# Reading an antibody interface on an ArsR-type protein

The surface covered by this binder has two parts, a stretch near the target's N-terminus and a short helix with its adjoining loop much later in the chain. The target is an HTH arsR-type domain-containing protein from Actinomycetes, and the sequence may represent just one domain.

Target sequence: MLPEPEVDEIELPAVLFALSDPFRLAIVSALRDGGERPSGELAGDTPKSTHSHHLRTLREAGVTRTRQVGTRCMISLRADALHARFPGLLDAVLTATPVTA

The binder is an antibody Fv, and its starting design cannot be placed reliably on the target.

Starting design: VH: EVQLQESGPSLVKPSQTLSLTCSVTGDSVTSRRWSWIRKFPGNKLEYMGYIDRKGNAYYHPSLKSRISITRDTSKNQYYLQLNSVTTEDTATYYCASPLGDVWGAGTTVTVSS VL: DIVLTQSPATLSVTPGDSVSLSCRASQSVGNRLHWYQQKSHESPRLLIKYATALESGIPSRFSGSGSGTDFTLSINSVETEDFGMYFCQQRSSKLLTFGGGTKLEIK

The predicted pose of the binder on its target:
């Protein structure tokens, strides 16, 4: 596991900042059904350095979790933690966000 | 699976130092905050303090002058030291995870002559 | 220090009753309020985290509500294994504190 905040350390301003970017919203939307996806699958057309920054921003805010498998990073949504800390927030964000194919 | 186990003396004389060890298995002592909590004979719980992921300790103000929480990363253990104990420090001492989802079994320490 | 006041101190009920236990904080803790159960000769057991989130493996007859300063633990249809001590705990500051507890006992 790459470093992530404990549930108690998740703060609303950091979460809102992490979700304030259309590319980061797209990553979160792609993870909405649960499960893990390889980091490369979430990149779309985003340059590698920008994508890595987006993933770090989401992880450090407590929105996503990154599990290392060998040289690969598997990304998942910390939905239970967000629901516990901020009931209803993730659902509202996803309802307002277009579903990706 | 995370497991916590307290160890140390069950009897300590007044004015001595109480020293307890918590052995952590199934997780790293550096991956989370780790806590010491005690239950007094009257079923009152006191949060004594914790050590954070960076090794900084934070203490209840009533204990600050006589408590120390430390760790040894090579042994995957963290420790409680409580100086100058009195009979009022008689309690069951627990180590616990940050959210209290995992607790040790507890160790009862009696402070008596 | 944030003081947590639990009431009542003792609650005597018959199995099958529904009950509510109160925890009031001296200042706002947001939702960083947790509920624990402790039976005789056992370690405390986390029931509810963040005021409302049921811990995995805890029966659904337990629920939590509230935010800020006023919090409630509810037990719908108390069972015999539910008798024991109940504590609230706040974690909104570096000084974590427990309430004084409520003893749930058979009437």

Every structure and change in binding described here comes from a computer model's assessment of predicted interfaces, with nothing measured.

Heavy-chain residues carry the prefix H:, light-chain residues carry L:, and target residues have no prefix. Numbering is sequential along each chain and follows no antibody scheme. Each mutant is made from the incumbent, the best design so far, and compared with it.

## The light-chain loops and CDR-H1

Q: What does L:Y50N/L:R91K do, with a smaller polar residue in CDR-L2 and lysine for arginine in CDR-L3?

A: The mutant is predicted to bind more weakly, so the starting design stays. Neither has a dependable pose, leaving no contacts to explain the difference or to separate the swaps.

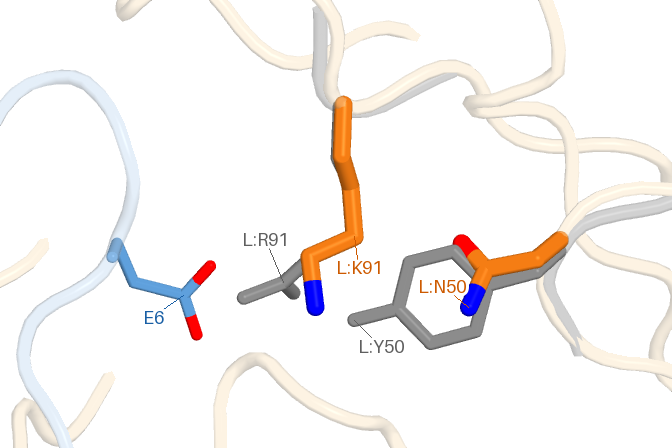
L:Y50N/L:R91K near E6, with the old binder laid onto the new pose, old side chains in gray, new ones in orange and target residues in blue. Throughout, dashed lines are the polar contacts of just the one model drawn; a bond that most other predictions lack is treated as absent in the text.

Q: How does H:S31I/H:R33A fare, making CDR-H1 less polar?

A: It underperforms in silico and is dropped. The pair removes a hydroxyl and a positive charge, but the binder's position remains uncertain, so neither loss can be tied to a contact.

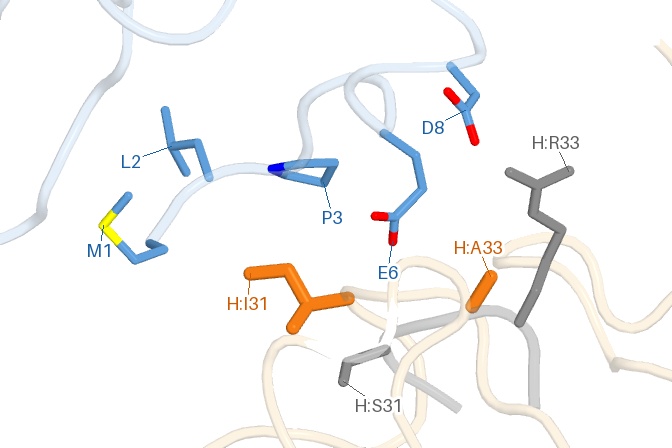
H:S31I/H:R33A with target residues M1, L2, P3, E6 and D8.

Q: What follows from L:R32I, a branched hydrocarbon in place of arginine in CDR-L1?

A: The modelled interaction gets stronger, and this mutant becomes the incumbent. A credible pose now appears, with L:I32 resting against D8 and R85, which lie far apart in sequence but close in space. Arginine's broad guanidinium tip may have fitted poorly here, although there is no earlier pose to confirm that.

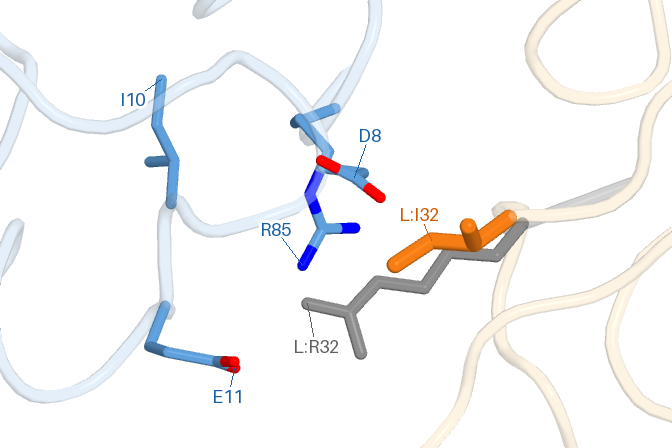
L:R32I with target residues D8, I10, E11 and R85.

## Around E6, D8 and E9

Q: What happens with H:R33Y, an aromatic ring in CDR-H1?

A: Predicted binding is far weaker, and the swap is discarded. In the incumbent, H:R33 forms salt bridges with E6, D8 and E9, lies against E6 and E9, and makes a backbone hydrogen bond to E6. With tyrosine, the model no longer settles on a pose. A neutral ring cannot pair with carboxylates as arginine does, which probably accounts for the loss.

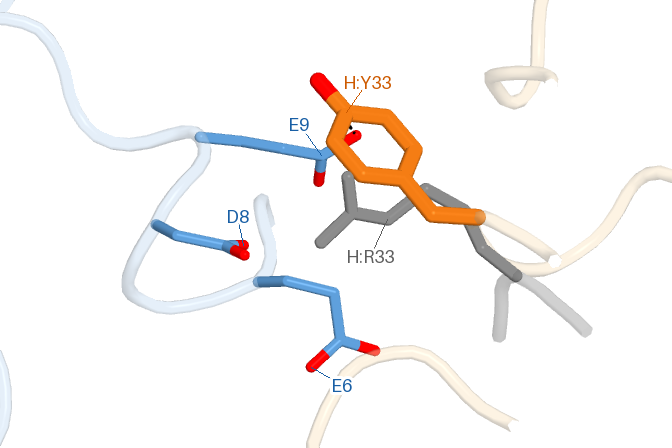
H:R33Y with target residues E6, D8 and E9.

Q: And H:R53K, which exchanges one basic residue for another in CDR-H2?

A: This is expected to reduce affinity sharply, so arginine stays. H:R53 makes salt bridges with E6 and E9, whereas the lysine mutant has no reliable placement. Charge alone is evidently insufficient. Arginine reaches a little farther and spreads its hydrogen-bond donors over a flat group, which may let it engage neighbouring acids together.

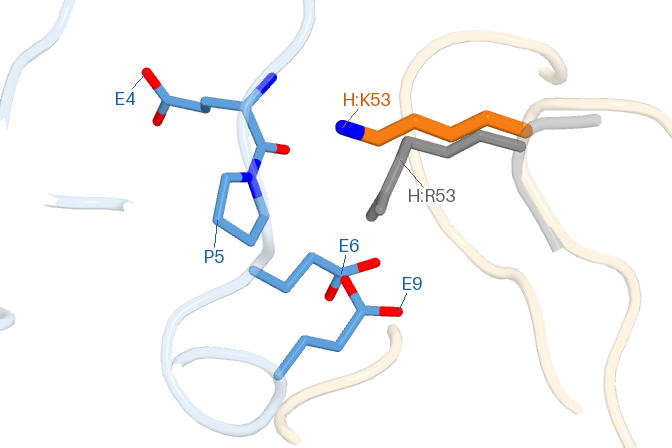
H:R53K laid onto the earlier design's pose, with target residues E4, P5, E6 and E9.

Q: How does L:Y50R compare, bringing a positive charge into CDR-L2?

A: The modelled interaction gets much weaker, and the incumbent stands. L:Y50 nestles against V7, D8, A84 and R85 and hydrogen-bonds to the backbone of D8, joining both parts of the site. Arginine leaves the pose unresolved. It could in principle pair with D8, but it probably cannot replace the ring's broad, flat contact.

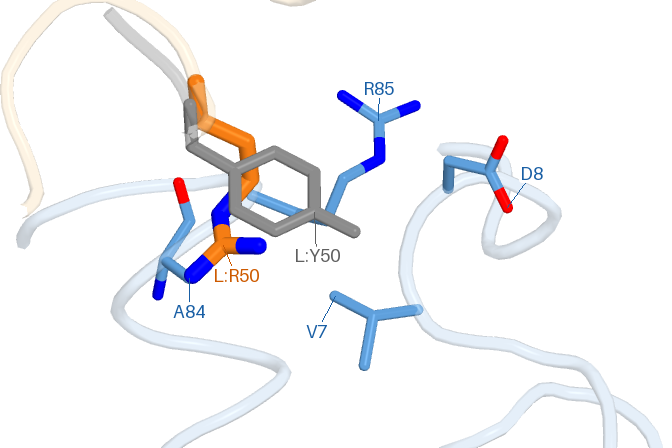
L:Y50R laid onto the earlier design's pose, with target residues V7, D8, A84 and R85.

## CDR-H3 and the light-chain face

Q: What comes of H:D101E/L:A53T, slightly enlarging one residue in CDR-H3 and one in CDR-L2?

A: Predicted binding is essentially unchanged, and the pair is not kept. Neither acid at H:101 has a lasting contact, while L:T53 just grazes A84, which alanine did not steadily reach. Elsewhere, H:R32 gains a salt bridge to E6 and H:P98 moves against it, but H:R33 loses its E6 bridge and its packing with E9. These shifts may cancel.

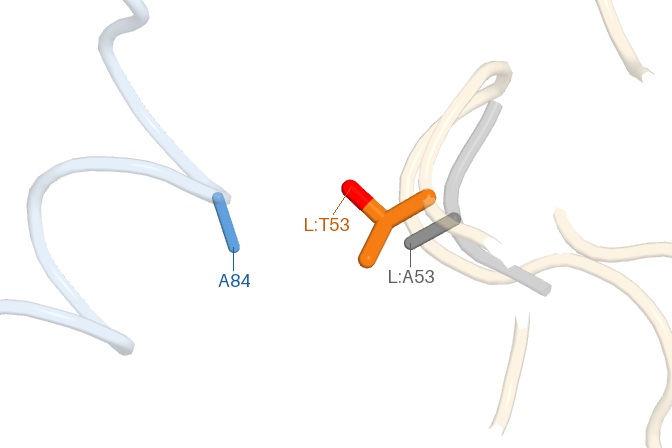
L:A53T with target residue A84.

Q: What about H:L99D/L:I32K, which replaces hydrophobic residues in CDR-H3 and CDR-L1 with opposite charges?

A: The mutant is predicted to bind much more tightly and takes over as incumbent. Where L:I32 only leaned on D8 and R85, L:K32 hydrogen-bonds to the D8 backbone and forms a salt bridge with E11. It still lies along R85, despite their like charges. Its slender chain and compact amine may suit this spot better than the original arginine did.

H:L99 had no stable contact, and H:D99 sits near the similarly charged E6, hardly an obvious benefit. L:Y50 adds a hydrogen bond to D8 and L:A53 meets A84, while H:R33 loses its E6 bridge and E9 packing. Lysine offers the clearer chemical explanation, but the credit belongs to the pair.

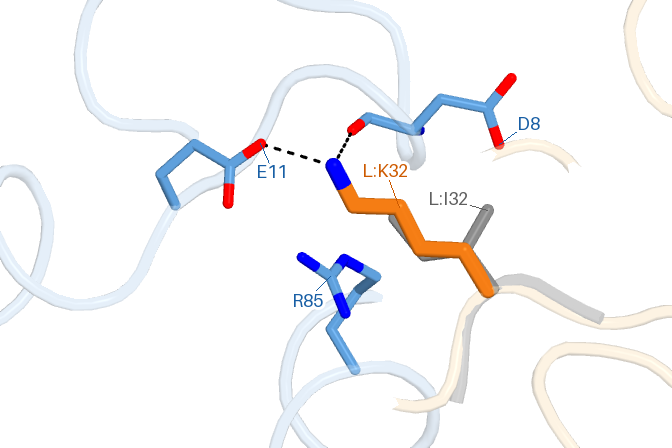
L:I32K with target residues D8, E11 and R85.

Q: How does H:Y58F/L:A53T do, removing a hydroxyl from CDR-H2 and revisiting threonine in CDR-L2?

A: It outperforms the incumbent in silico, and both swaps carry forward. Neither ring at H:58 consistently touches the target, and L:T53 sits against A84 just as alanine did. H:R33 gains a salt bridge with E9, possibly through a small shift in the pose. Contacts at the swapped positions do not explain the result.

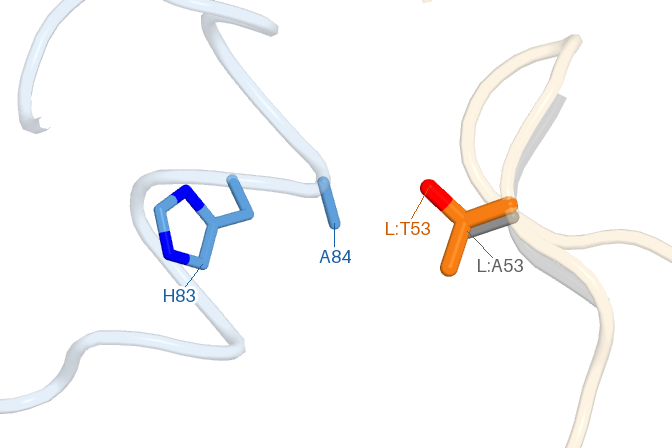
L:A53T with target residues H83 and A84.

Q: What does H:D99W do, placing tryptophan in CDR-H3?

A: It is expected to hurt binding badly and is set aside. Removing the aspartate should relieve repulsion from E6, yet the model loses track of the pose altogether. Since leucine and aspartate both allow a pose, tryptophan's bulk may crowd the interface or distort the loop.

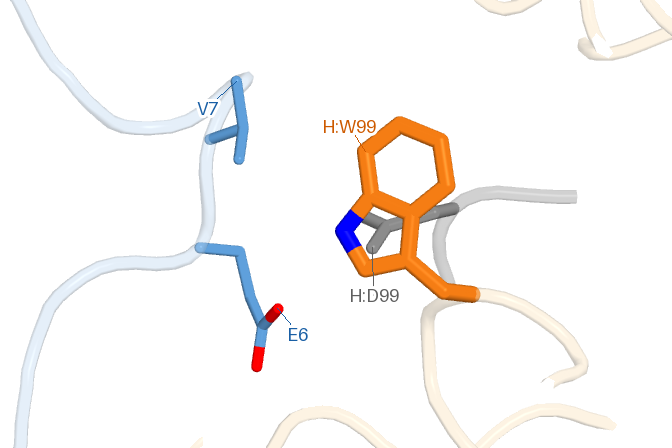
H:D99W with target residues E6 and V7.

## CDR-H1 and CDR-L2

Q: How does H:R32Y in CDR-H1 fare?

A: The mutant is predicted to bind more weakly, so H:R32 stays. Arginine lies against E6 and forms a salt bridge with it, while tyrosine finds no regular partner. The effects spread: H:R33 loses its backbone hydrogen bond to E6 and its D8 bridge, and H:R53 loses its E9 bridge. L:K49 and L:T53 gain contacts with A84, apparently without compensating. The wider disruption may matter more than the local loss.

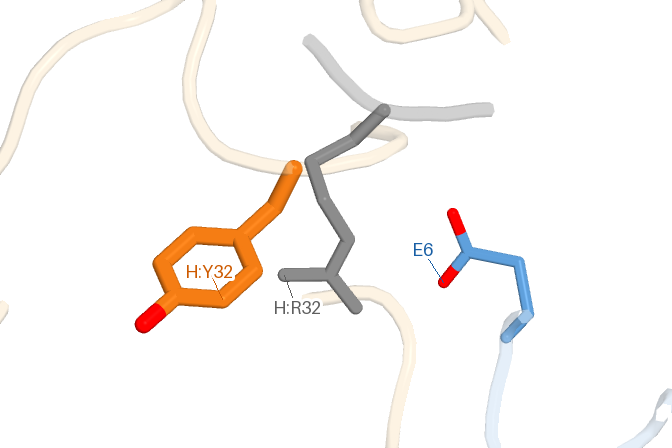
H:R32Y with target residue E6.

Q: What happens when L:Y50N is tried alone in CDR-L2?

A: Modelled affinity falls steeply, and tyrosine is retained. L:Y50 contacts V7, D8, A84 and R85 and hydrogen-bonds to D8, including its backbone. Asparagine gives no trustworthy pose. It can make hydrogen bonds, but has neither the reach nor the surface of tyrosine. Together with the arginine result, this suggests that the ring matters.

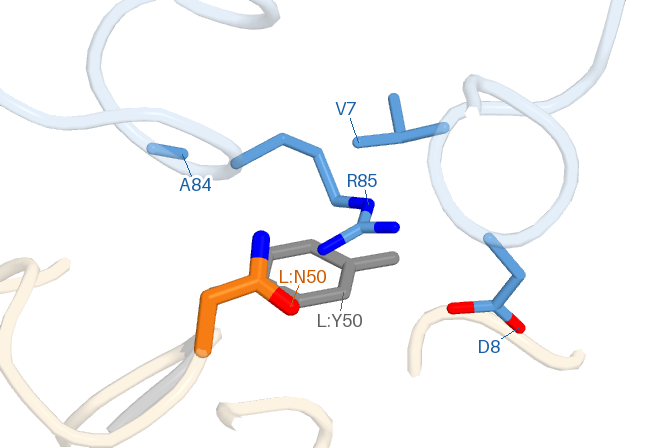
L:Y50N laid onto the earlier design's pose, with target residues V7, D8, A84 and R85.

Q: And H:R33K/L:T52W, with lysine in CDR-H1 and a large ring in CDR-L2?

A: The modelled interaction gets weaker, and neither swap is adopted. H:K33 keeps the backbone hydrogen bond to E6 and the E9 bridge but misses D8. L:W52 settles against P87, which threonine only brushed, while L:T53 loses contact with A84. Lysine may span the acids less well than arginine, though the tryptophan could also be responsible.

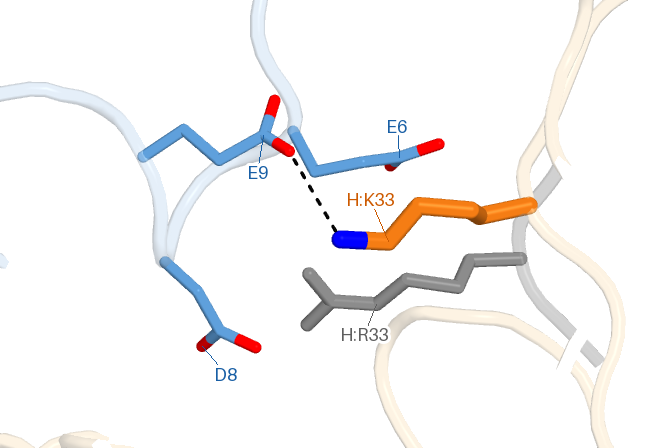
H:R33K with target residues E6, D8 and E9.

## CDR-L1 and CDR-H3

Q: What follows from H:D99E/L:N31Y, a longer acid in CDR-H3 and an aromatic residue in CDR-L1?

A: The pair is expected to reduce affinity and is left behind. H:E99 reaches V7, but now approaches the negative charge of D8 as well as E6. L:N31 hydrogen-bonds to the backbones of A84 and R85 and to the R85 side chain, whereas L:Y31 makes no persistent contact. L:K32 also stops lying against R85, though L:K49 meets A84. Added repulsion and lost hydrogen bonds are both plausible causes.

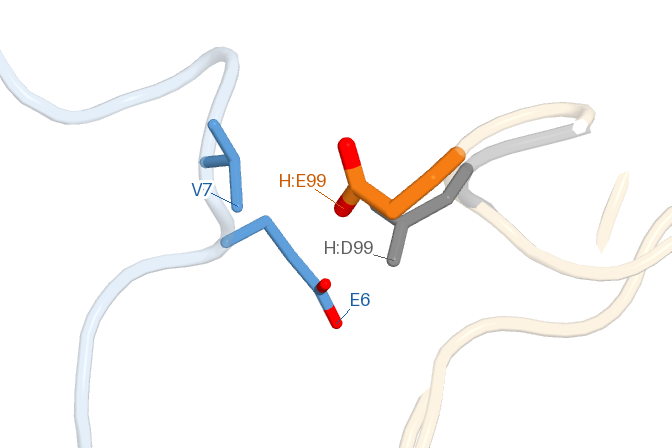
H:D99E with target residues E6 and V7.

Q: How does L:N31S/L:K32A compare, shortening two neighbours in CDR-L1?

A: It underperforms by a wide margin in silico, so the incumbent remains. The original pair ties this loop to A84 and R85 through asparagine, and to D8, E11 and R85 through lysine. The mutant cannot be positioned with any certainty. Serine may be too short for asparagine's hydrogen bonds, and alanine cannot form a salt bridge, but their separate costs are unknown.

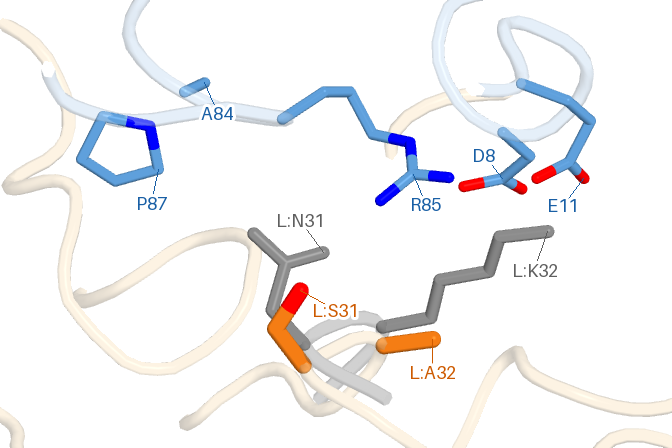
L:N31S/L:K32A laid onto the earlier design's pose, with target residues D8, E11, A84, R85 and P87.

Q: What does H:P98H do, replacing a proline in CDR-H3?

A: The swap is expected to enhance affinity and is kept. Proline rests against E6, while histidine has no steady partner on the target. H:R33 regains its E6 salt bridge but loses its backbone hydrogen bond to E6 and its E9 bridge, and H:R32 loses its E6 bridge. These contacts do not explain the improvement. Releasing proline's backbone constraint may let the loop settle differently.

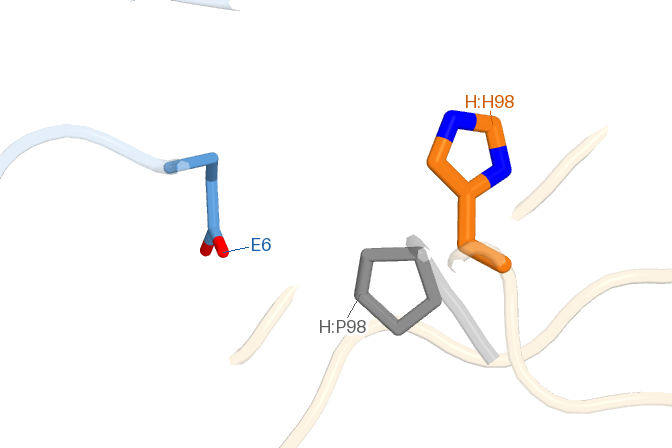
H:P98H with target residue E6.

## The whole interface

This last mutant is the best overall, with a confidently modelled interface and far stronger predicted binding than the start. It carries H:Y58F/H:P98H/H:L99D/L:R32K/L:A53T, with the lysine arriving by way of isoleucine.

Final design: VH: EVQLQESGPSLVKPSQTLSLTCSVTGDSVTSRRWSWIRKFPGNKLEYMGYIDRKGNAFYHPSLKSRISITRDTSKNQYYLQLNSVTTEDTATYYCASHDGDVWGAGTTVTVSS VL: DIVLTQSPATLSVTPGDSVSLSCRASQSVGNKLHWYQQKSHESPRLLIKYATTLESGIPSRFSGSGSGTDFTLSINSVETEDFGMYFCQQRSSKLLTFGGGTKLEIK

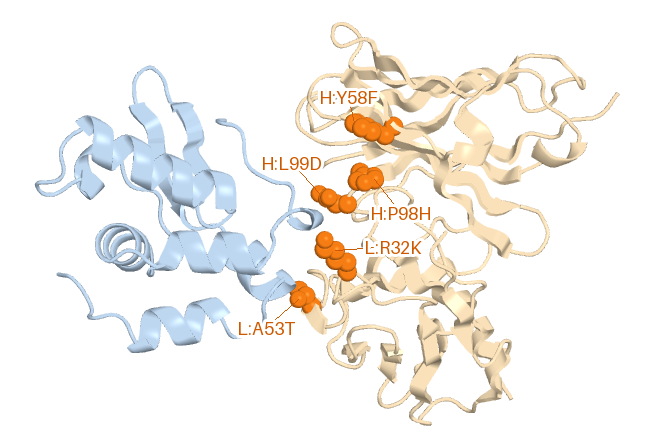
The final complex, with the target in pale blue, the binder in pale orange and side chains that differ from the start as orange spheres.

The predictions favor arginines facing the target's acidic stretch: H:R33 pairs with E6 and D8, H:R53 with E6, and L:R91 with D8. They favor tyrosine at L:50, spanning V7, D8, A84 and R85. In CDR-L1, the preferred design uses an amide at L:31 to hydrogen-bond with A84 and R85, and lysine at L:32 to reach E11 and the D8 backbone. L:T53 adds a small contact with A84.

The modelled results argue against tyrosine at H:32 or H:33, lysine at H:53, replacing the L:Y50 ring, tryptophan at H:99, and shortening L:31 and L:32 together. Charge is only part of what the predictions favor, since H:D99 is tolerated beside E6 and L:K32 beside R85. Each side chain also seems to need the reach and shape that suit its particular place.